# Substitutions in a helical minibinder against a HIT family protein from *Nostoc*

Target, HIT family protein: MTEQHEPCLICERVTLERSGQNPYFIHEFEHSILVIGNHQFYRRYSLILLKKHIRELHELPPPIQSALFQEVMLSGQVIVNAFSPWKINHACYGNSEPDIHWHLFPRYESDPDHQGVP

Starting binder, 80 residues: SPNKYIESIADSMRAAEVKPKRLHEIDALLAQLKKSSDPEERKRLKRKIREDFAVIRFLSKNPGEAPPESVRAFIRRLRQ

Here is the predicted structure of the unmutated complex.
């Protein structure tokens, strides 16, 4: 028998992943969601997650392509305000994942190999 | 204003940036708790997990605040 009044810690961990309580969540834009990366090999690595499930960026209607690009540009301004990086690297990959993610890597001159690519 | 909009998101980003380390610790501690049958070890593990949850919740509610320097002192203040 489980003891009364003790919340399930595993349930609490799963609940954190729900919308509105997700610890990786930073901001919701019209077409995308800005999140902090779960693995911080490059510190403050962040991602733009598209709300629409697509395999390629060019599948988006052109007005949405333009709106999404503005959301990415705004995310760059947020990163500069928050952390003042030396540079921001942008990448879109998709070899391992079905949905496109837009990757944002803030870079610092104090980082090991700061001129290398992610 | 656009500056305030960006600053608000930046506050949220600064709060979010420190959470992945705490979540990795919680996941590791949960794995240890799952394998443990020692009541004293289980108590210690549960306390550490709850402390990390408290820090994460504080940062979620207070995105403009700096992360606490001392987790124990911070948690004691929350209990008062």
């Amino acid at each position: 028998m489980t003891e009364q009044h003790e919340p399930c810690l595993i349930c609490e961990r799963v609940t954190l992943e729900r919308s509105g309580q997700n610890p990786y969540f930073i901001h919701e834009f019209e077409h995308s969601i800005l999140v902090i990366g779960n693995h911080q090999f490059y510190r403050r690595y962040s991602l733009i997650l598209l709300k629409k499930h697509i395999r390629e960026l060019h599948e988006l209607p052109p007005p949405i392509q333009s709106a999404l690009f503005q959301e990415v540009m705004l995310s760059g301004q947020v990163i500069v305000n928050a952390f003042s990086p030396w540079k921001i690297n942008h990448a879109c990959y998709g070899n391992s994942e079905p949905d496109i993610h837009w990757h944002l890597f803030p870079r610092y001159e104090s980082d090991p190999d700061h001129q290398g690519v992610p | 204003s656009p500056n305030k909009y960006i600053e608000s998101i930046a506050d949220s980003m600064r709060a979010a940036e420190v959470k992945p380390k705490r979540l990795h610790e919680i996941d590791a501690l949960l794995a240890q708790l799952k394998k443990s049958s020692d009541p004293e070890e289980r108590k210690r593990l549960k306390r550490k997990i709850r402390e990390d949850f408290a820090v994460i919740r504080f940062l979620s509610k207070n995105p403009g605040e700096a992360p606490p320097e001392s987790v124990r002192a911070f948690i004691r203040r929350l209990r008062q």

All structures and binding effects described here were computed, and none was measured.

## Helix 2 and the Y24/I36 contact

The first mutant carried L45I/K61E, both in helix 2 of the binder. It would seem that L45I/K61E leaves affinity for the target lower, by a plain margin in the prediction. Neither L45 nor K61 had a steady contact with the target in the parent, and neither I45 nor E61 acquired one. The modelled contacts therefore do not explain the loss, and the two substitutions cannot be separated. The parent was kept.

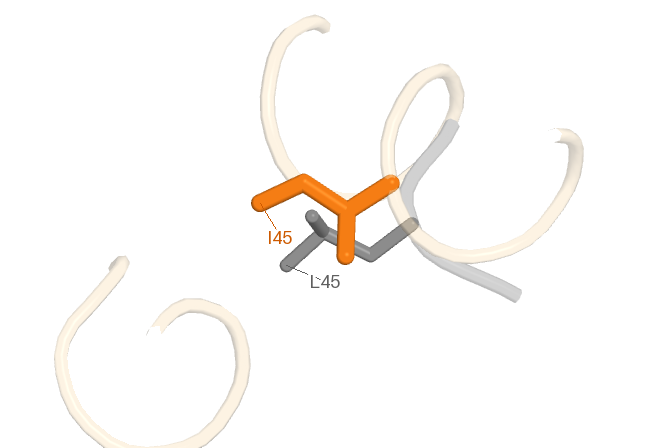
Close-up of L45I, with the old side chain in gray and the new one in orange; no target residue, which would be blue, is close enough to be drawn. Here and below, any dashes link polar atoms that lie close in one sampled model; some don't hold up in repeat predictions, and the text doesn't count them.

The next mutant was P20V/K46E, with one substitution in helix 1 and one in helix 2. If the binder takes on P20V/K46E, its engagement with the target will likely be greatly enhanced. P20 had rested against the target's Y24, I36 and Q40; V20 kept Y24 and I36 but lost Q40. At position 46 the charge was reversed, yet E46 still lay against L9 of the target, as K46 had. Elsewhere, A16 of the binder gained contact with I26, and H24 added a hydrogen bond to N38. One plausible reason is that valine stayed nonpolar against Y24 and I36 while removing a proline, a residue that fits poorly within a helix. The pair was not split, so K46E may also have contributed. Both substitutions were carried forward into a new parent.

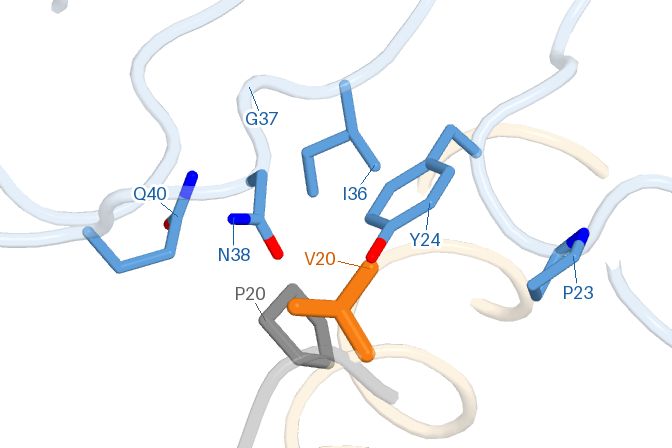
Close-up of P20V with target residues P23, Y24, I36, G37, N38 and Q40.

## The H27/F29/V78 surface and the Y24 loop

I9E/R57F altered one contact residue in each of the first two helices. For I9E/R57F, the model expects binding to fall sharply. In the parent, I9 lay against the target's H27, F29 and V78, while R57 formed a salt bridge with E12. The mutant gave no reliable placement on the target, so its new contacts cannot be read. A likely factor is the charge that I9E brought to a site lined partly by the nonpolar F29 and V78. R57F also removed the positive partner of E12, and the share of each substitution is unknown. The parent was retained.

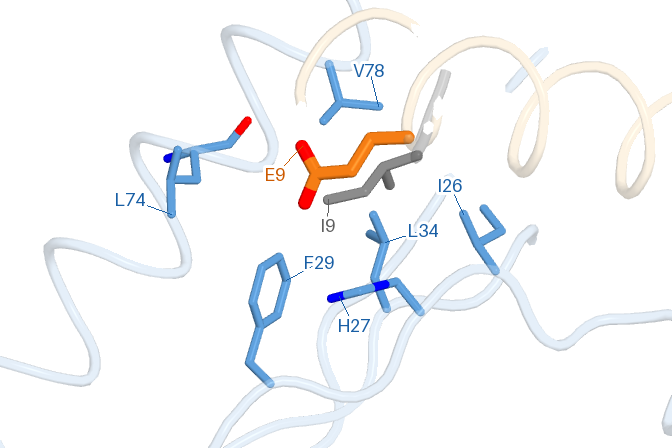
Close-up of I9E, laid onto the earlier design's pose, with target residues I26, H27, F29, L34, L74 and V78.

Position 20 was then changed again, in the mutant V20L/I56W. It would seem that V20L/I56W leaves affinity for the target lower, a plain drop in the prediction. L20 kept V20's contacts with Y24 and I36 and added N38 and Q40 of the target. W56, in helix 2, kept I56's contact with L16 and added P23. Against these gains, the binder's K19 lost P23 and L23 lost Y24. The larger side chains may have displaced these neighbors, although the model does not show which substitution was responsible. Neither was carried forward.

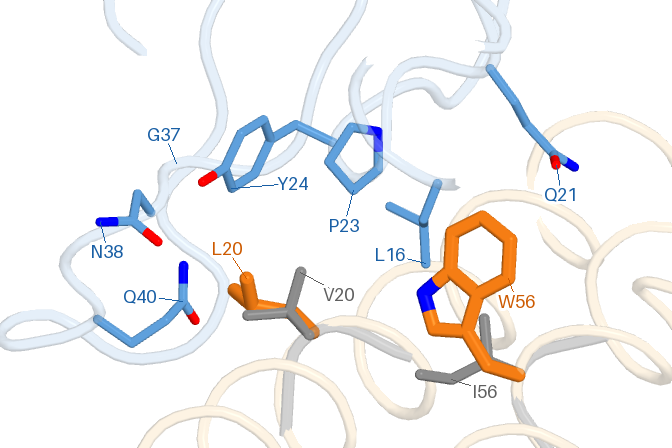
Close-up of V20L and I56W with target residues L16, Q21, P23, Y24, G37, N38 and Q40.

K19E/V20A changed two adjacent residues of helix 1. If the binder takes on K19E/V20A, its engagement with the target will likely be severely impaired. E19 still touched the target's P23, as K19 had, but A20 kept only Y24 and lost I36. The binder's S12 and A16 both lost I26, and E17 lost I36. New contacts appeared from helix 3, where P67 and V71 met F25 and V71 also met I33. Alanine's small side chain probably left the I36 surface underfilled, but the charge reversal at position 19 could have contributed as well. The parent remained P20V/K46E.

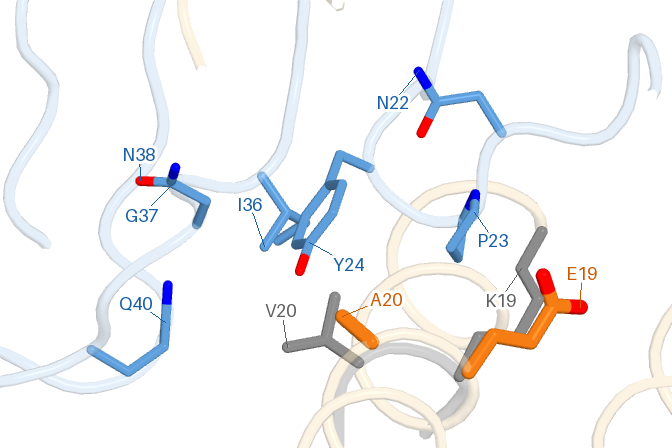
Close-up of V20A and K19E with target residues N22, P23, Y24, I36, G37, N38 and Q40.

## The L9 surface and the two ends of helix 1

L33K/F53L changed the end of helix 1 and the middle of helix 2. For L33K/F53L, the model expects binding to hold at about the parent's level. L33 had only grazed L9 of the target, and K33 did the same. F53 had covered L9, E12, R13 and L16, whereas L53 kept only E12 and L16. The binder's R50 also lost its salt bridge with E6. That binding was predicted to hold despite these losses may reflect the nonpolar character that leucine shares with phenylalanine. The substitutions were not adopted.

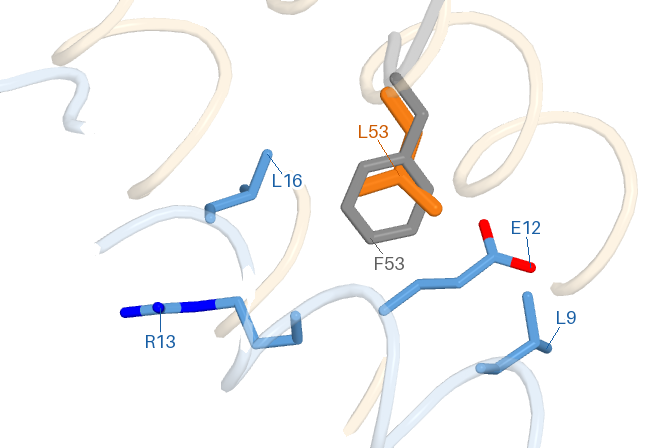
Close-up of F53L with target residues L9, E12, R13 and L16.

Y5N/H24Q placed two polar amides on helix 1. It would seem that Y5N/H24Q leaves affinity for the target lower, with a plain predicted loss. Y5 had packed against H27 and formed a hydrogen bond with it; N5 had no steady contact. H24 had made hydrogen bonds to both the backbone and the side chain of N38, while Q24 only brushed N38, H39 and Q40. I9 lost F29, and L23 gained L16. The loss of hydrogen bonds at both positions is a reasonable explanation, though their separate weights are unknown. The parent was unchanged.

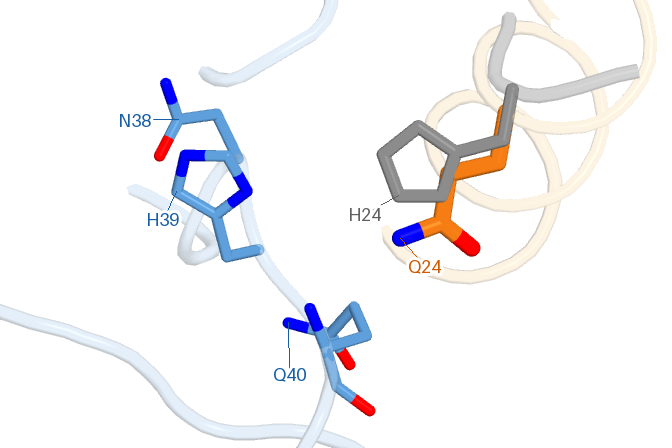
Close-up of H24Q with target residues N38, H39 and Q40.

Position 5 was revisited in Y5R/P68E, whose second substitution lay in helix 3. If the binder takes on Y5R/P68E, its engagement with the target will likely be enhanced, by a plain margin. R5 gave up Y5's contacts with H27 and lay against L74 of the target instead. Position 68 had no steady contact before or after. Elsewhere, L33 gained contact with E6, and the salt bridge to E6 passed from R50 to R42. The long side chain of arginine may suit L74, but P68E was present too and cannot be ruled out as a contributor. Both substitutions were carried forward, giving a parent with P20V, K46E, Y5R and P68E.

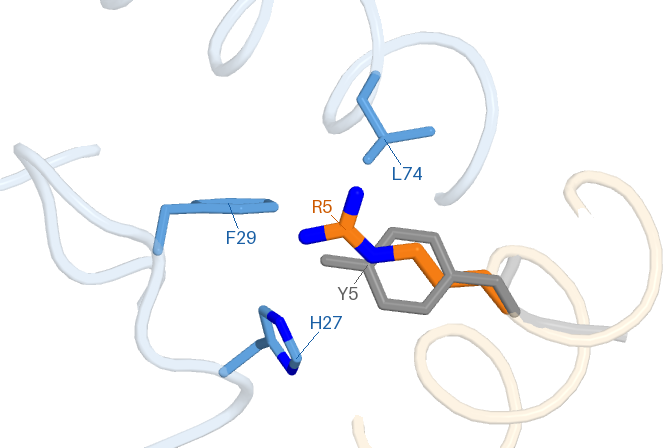
Close-up of Y5R with target residues H27, F29 and L74.

## The N81/A82/F83 edge

A10Q/I26V fell at two positions of helix 1. For A10Q/I26V, the model expects binding to fall, plainly but not drastically. A10 had rested on the target's N81 and A82. Q10 kept N81, formed a hydrogen bond with it and added V78, but lost A82. V26 grazed R13 just as I26 had. The binder's I6 meanwhile lost Q77, V78 and N81. The larger glutamine may have crowded I6, so that one new hydrogen bond came at the cost of several contacts. The parent was kept.

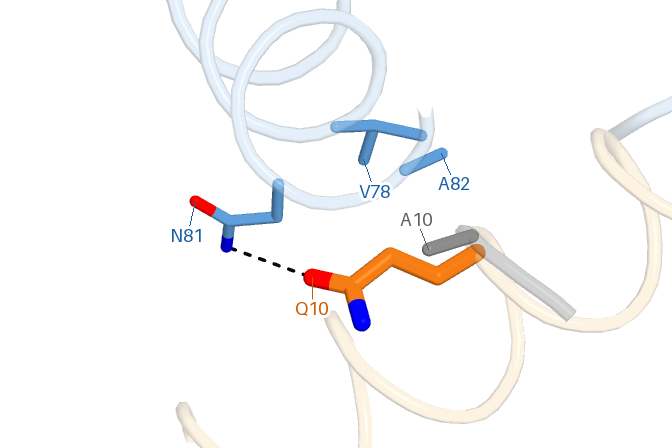
Close-up of A10Q with target residues V78, N81 and A82.

R14K/L33F also altered helix 1. It would seem that R14K/L33F leaves affinity for the target about where it was, as far as the model can tell. K14 kept R14's packing on A82 and F83 but lost the hydrogen bond to the backbone of N81. F33 kept E6 and added L9. L30 also reached L9, K34 reached I10, and M13 lost A82. The added nonpolar contacts may have offset the lost hydrogen bond. Neither substitution was adopted.

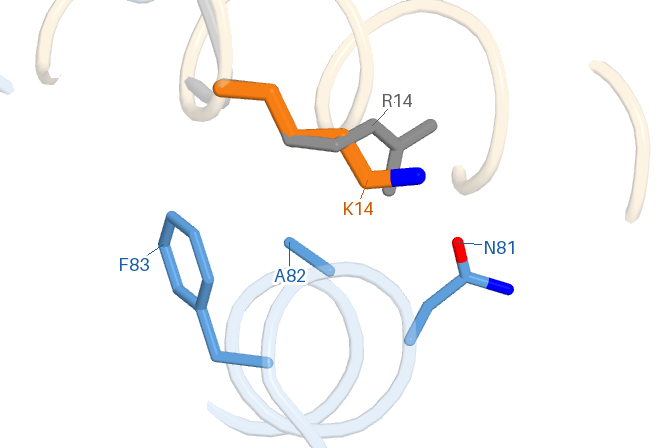
Close-up of R14K with target residues N81, A82 and F83.

## The H5/L9 and R13 contacts

E46L/S70D changed helix 2 and helix 3. If the binder takes on E46L/S70D, its engagement with the target will likely be preserved. E46 of the current parent packed on H5 and L9 and formed a hydrogen bond with H5. L46 kept only L9. Position 70 made no steady contact in either form, and L23 gained P23. A nonpolar leucine is a natural partner for L9, which may have compensated for losing H5. The parent stood.

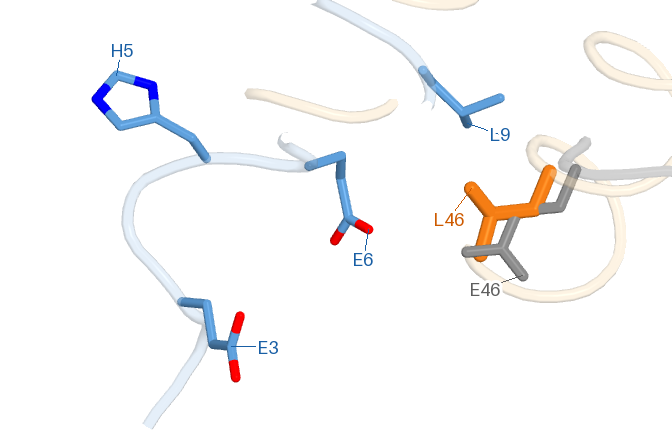
Close-up of E46L with target residues E3, H5, E6 and L9.

R5K/D27E kept the sign of the charge at both positions, each in helix 1. For R5K/D27E, the model expects binding to hold. K5 packed on L74 as R5 had. E27, however, lost the salt bridge that D27 made with the target's R13. L23 and L30 lost R13, L33 lost E6, and E46 came near the like-charged E6. The contacts alone would have suggested a decline, and they do not explain why none was predicted. The substitutions were not carried forward.

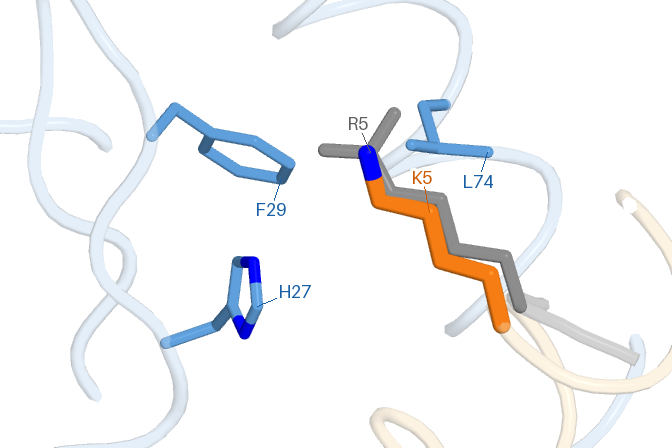
Close-up of R5K with target residues H27, F29 and L74.

## The I26/V78/F83 surface

I6L/M13F exchanged nonpolar residues of helix 1 for other nonpolar residues. It would seem that I6L/M13F leaves affinity for the target roughly unchanged in the prediction. L6 kept Q77, V78 and N81 but lost L74. M13 had packed on I26, V78, I79, A82 and F83; F13 lost A82 and gained L34, I36, R44 and S46. R14 lost its hydrogen bond to the backbone of N81, and E17 lost F83. The wider contacts of phenylalanine may have balanced these losses. The parent was retained.

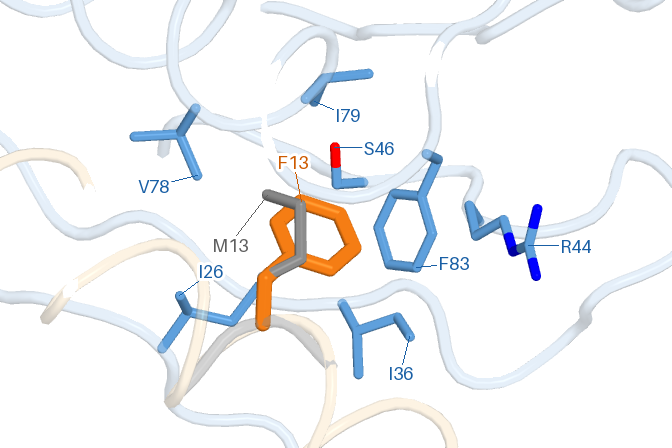
Close-up of M13F with target residues I26, I36, R44, S46, V78, I79 and F83.

M13P/F53K changed a central contact residue in each of helices 1 and 2. If the binder takes on M13P/F53K, its engagement with the target will likely be badly impaired. M13 held the contacts just described, and F53 covered L9, E12, R13 and L16. The model could not place this mutant dependably, so no new contacts can be described. Proline tends to disrupt a helix, and lysine would bring a charge to the nonpolar L9 and L16; either could account for the fall. The parent did not change.

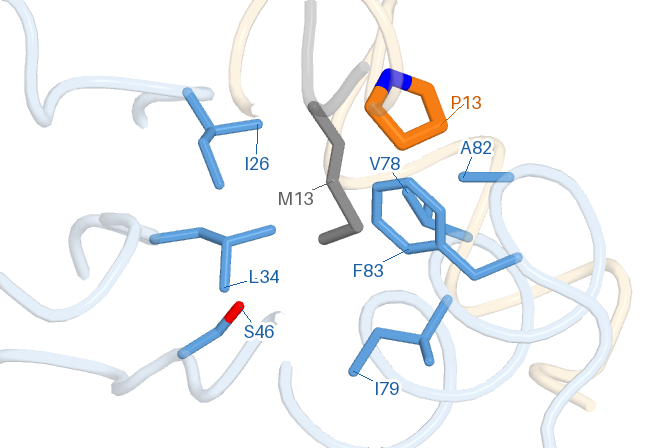
Close-up of M13P, laid onto the earlier design's pose, with target residues I26, L34, S46, V78, I79, A82 and F83.

## The L74, L9 and R44 contacts

R5K/R50K replaced two arginines with lysines. For R5K/R50K, the model expects binding to stay level. K5 packed on L74, and K50 packed on L9, each as the arginine had. Lysine retains both the positive charge and a long side chain, which probably explains the small effect. The parent was kept.

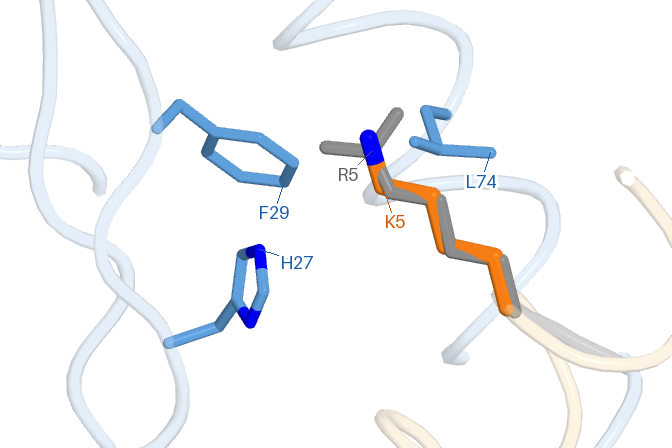
Close-up of R5K with target residues H27, F29 and L74.

R5L/E17H removed a charged side chain at each of two helix 1 positions. It would seem that R5L/E17H leaves affinity for the target lower, a plain predicted loss. L5 only skimmed L74. H17 kept R44 and F83 but lost I36, along with the salt bridge that E17 had made with R44. M13 gained L34 and L23 gained P23. Loss of the acid opposite R44 is a likely cause, though R5L may have added to it. Neither substitution was adopted.

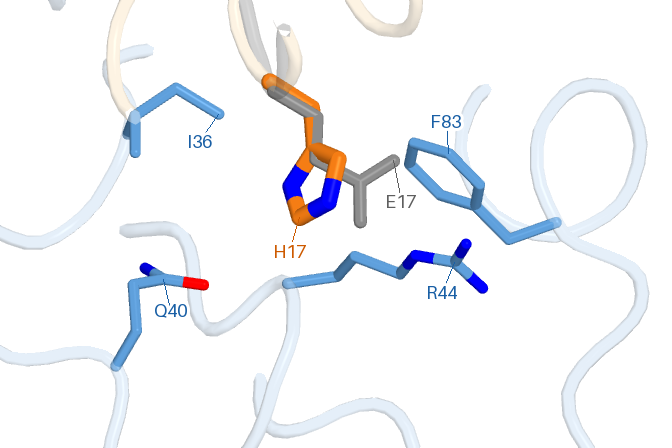
Close-up of E17H with target residues I36, Q40, R44 and F83.

## The final design and what the target favors

The best design overall was the parent carrying P20V, K46E, Y5R and P68E, predicted to bind far better than the starting binder.

Final binder: SPNKRIESIADSMRAAEVKVKRLHEIDALLAQLKKSSDPEERKRLERKIREDFAVIRFLSKNPGEAPEESVRAFIRRLRQ

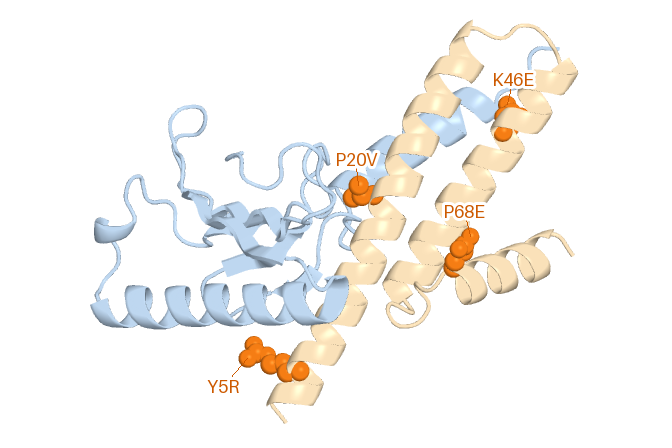
The whole final complex, with the target in pale blue, the binder in pale orange and the side chains that differ from the start as orange spheres.

The predictions favor a helix 1 that presents nonpolar side chains to the target's I26, V78, I79 and F83. I6 and M13 tolerated other nonpolar residues when changed together, whereas the mutants with a charge at position 9 or a proline at position 13 fared very badly, each alongside a second substitution. At position 20, a mid-sized valine against Y24 and I36 was favored over proline, alanine and leucine, always in paired mutants. Position 10 appears to call for a small residue beside N81 and A82.

Polar partners seem to matter at particular points. The predictions favor E17 opposite R44 and H24 beside N38, although each was changed together with position 5. At position 5 itself, arginine or lysine against L74 looked preferable to asparagine or leucine. The salt bridge from D27 to R13 appeared dispensable.

On helix 2, the predictions favor a nonpolar residue at position 53 facing L9 and L16, with phenylalanine and leucine both acceptable and lysine a risk. Position 46 accepted either glutamate or leucine, so the value of its acid remains unsettled. R57 opposite E12 is best kept, since its only replacement came in a mutant that failed to settle on the target. Substitutions away from the contacts still warrant caution, because L45I/K61E was predicted to weaken binding without any visible cause at the interface.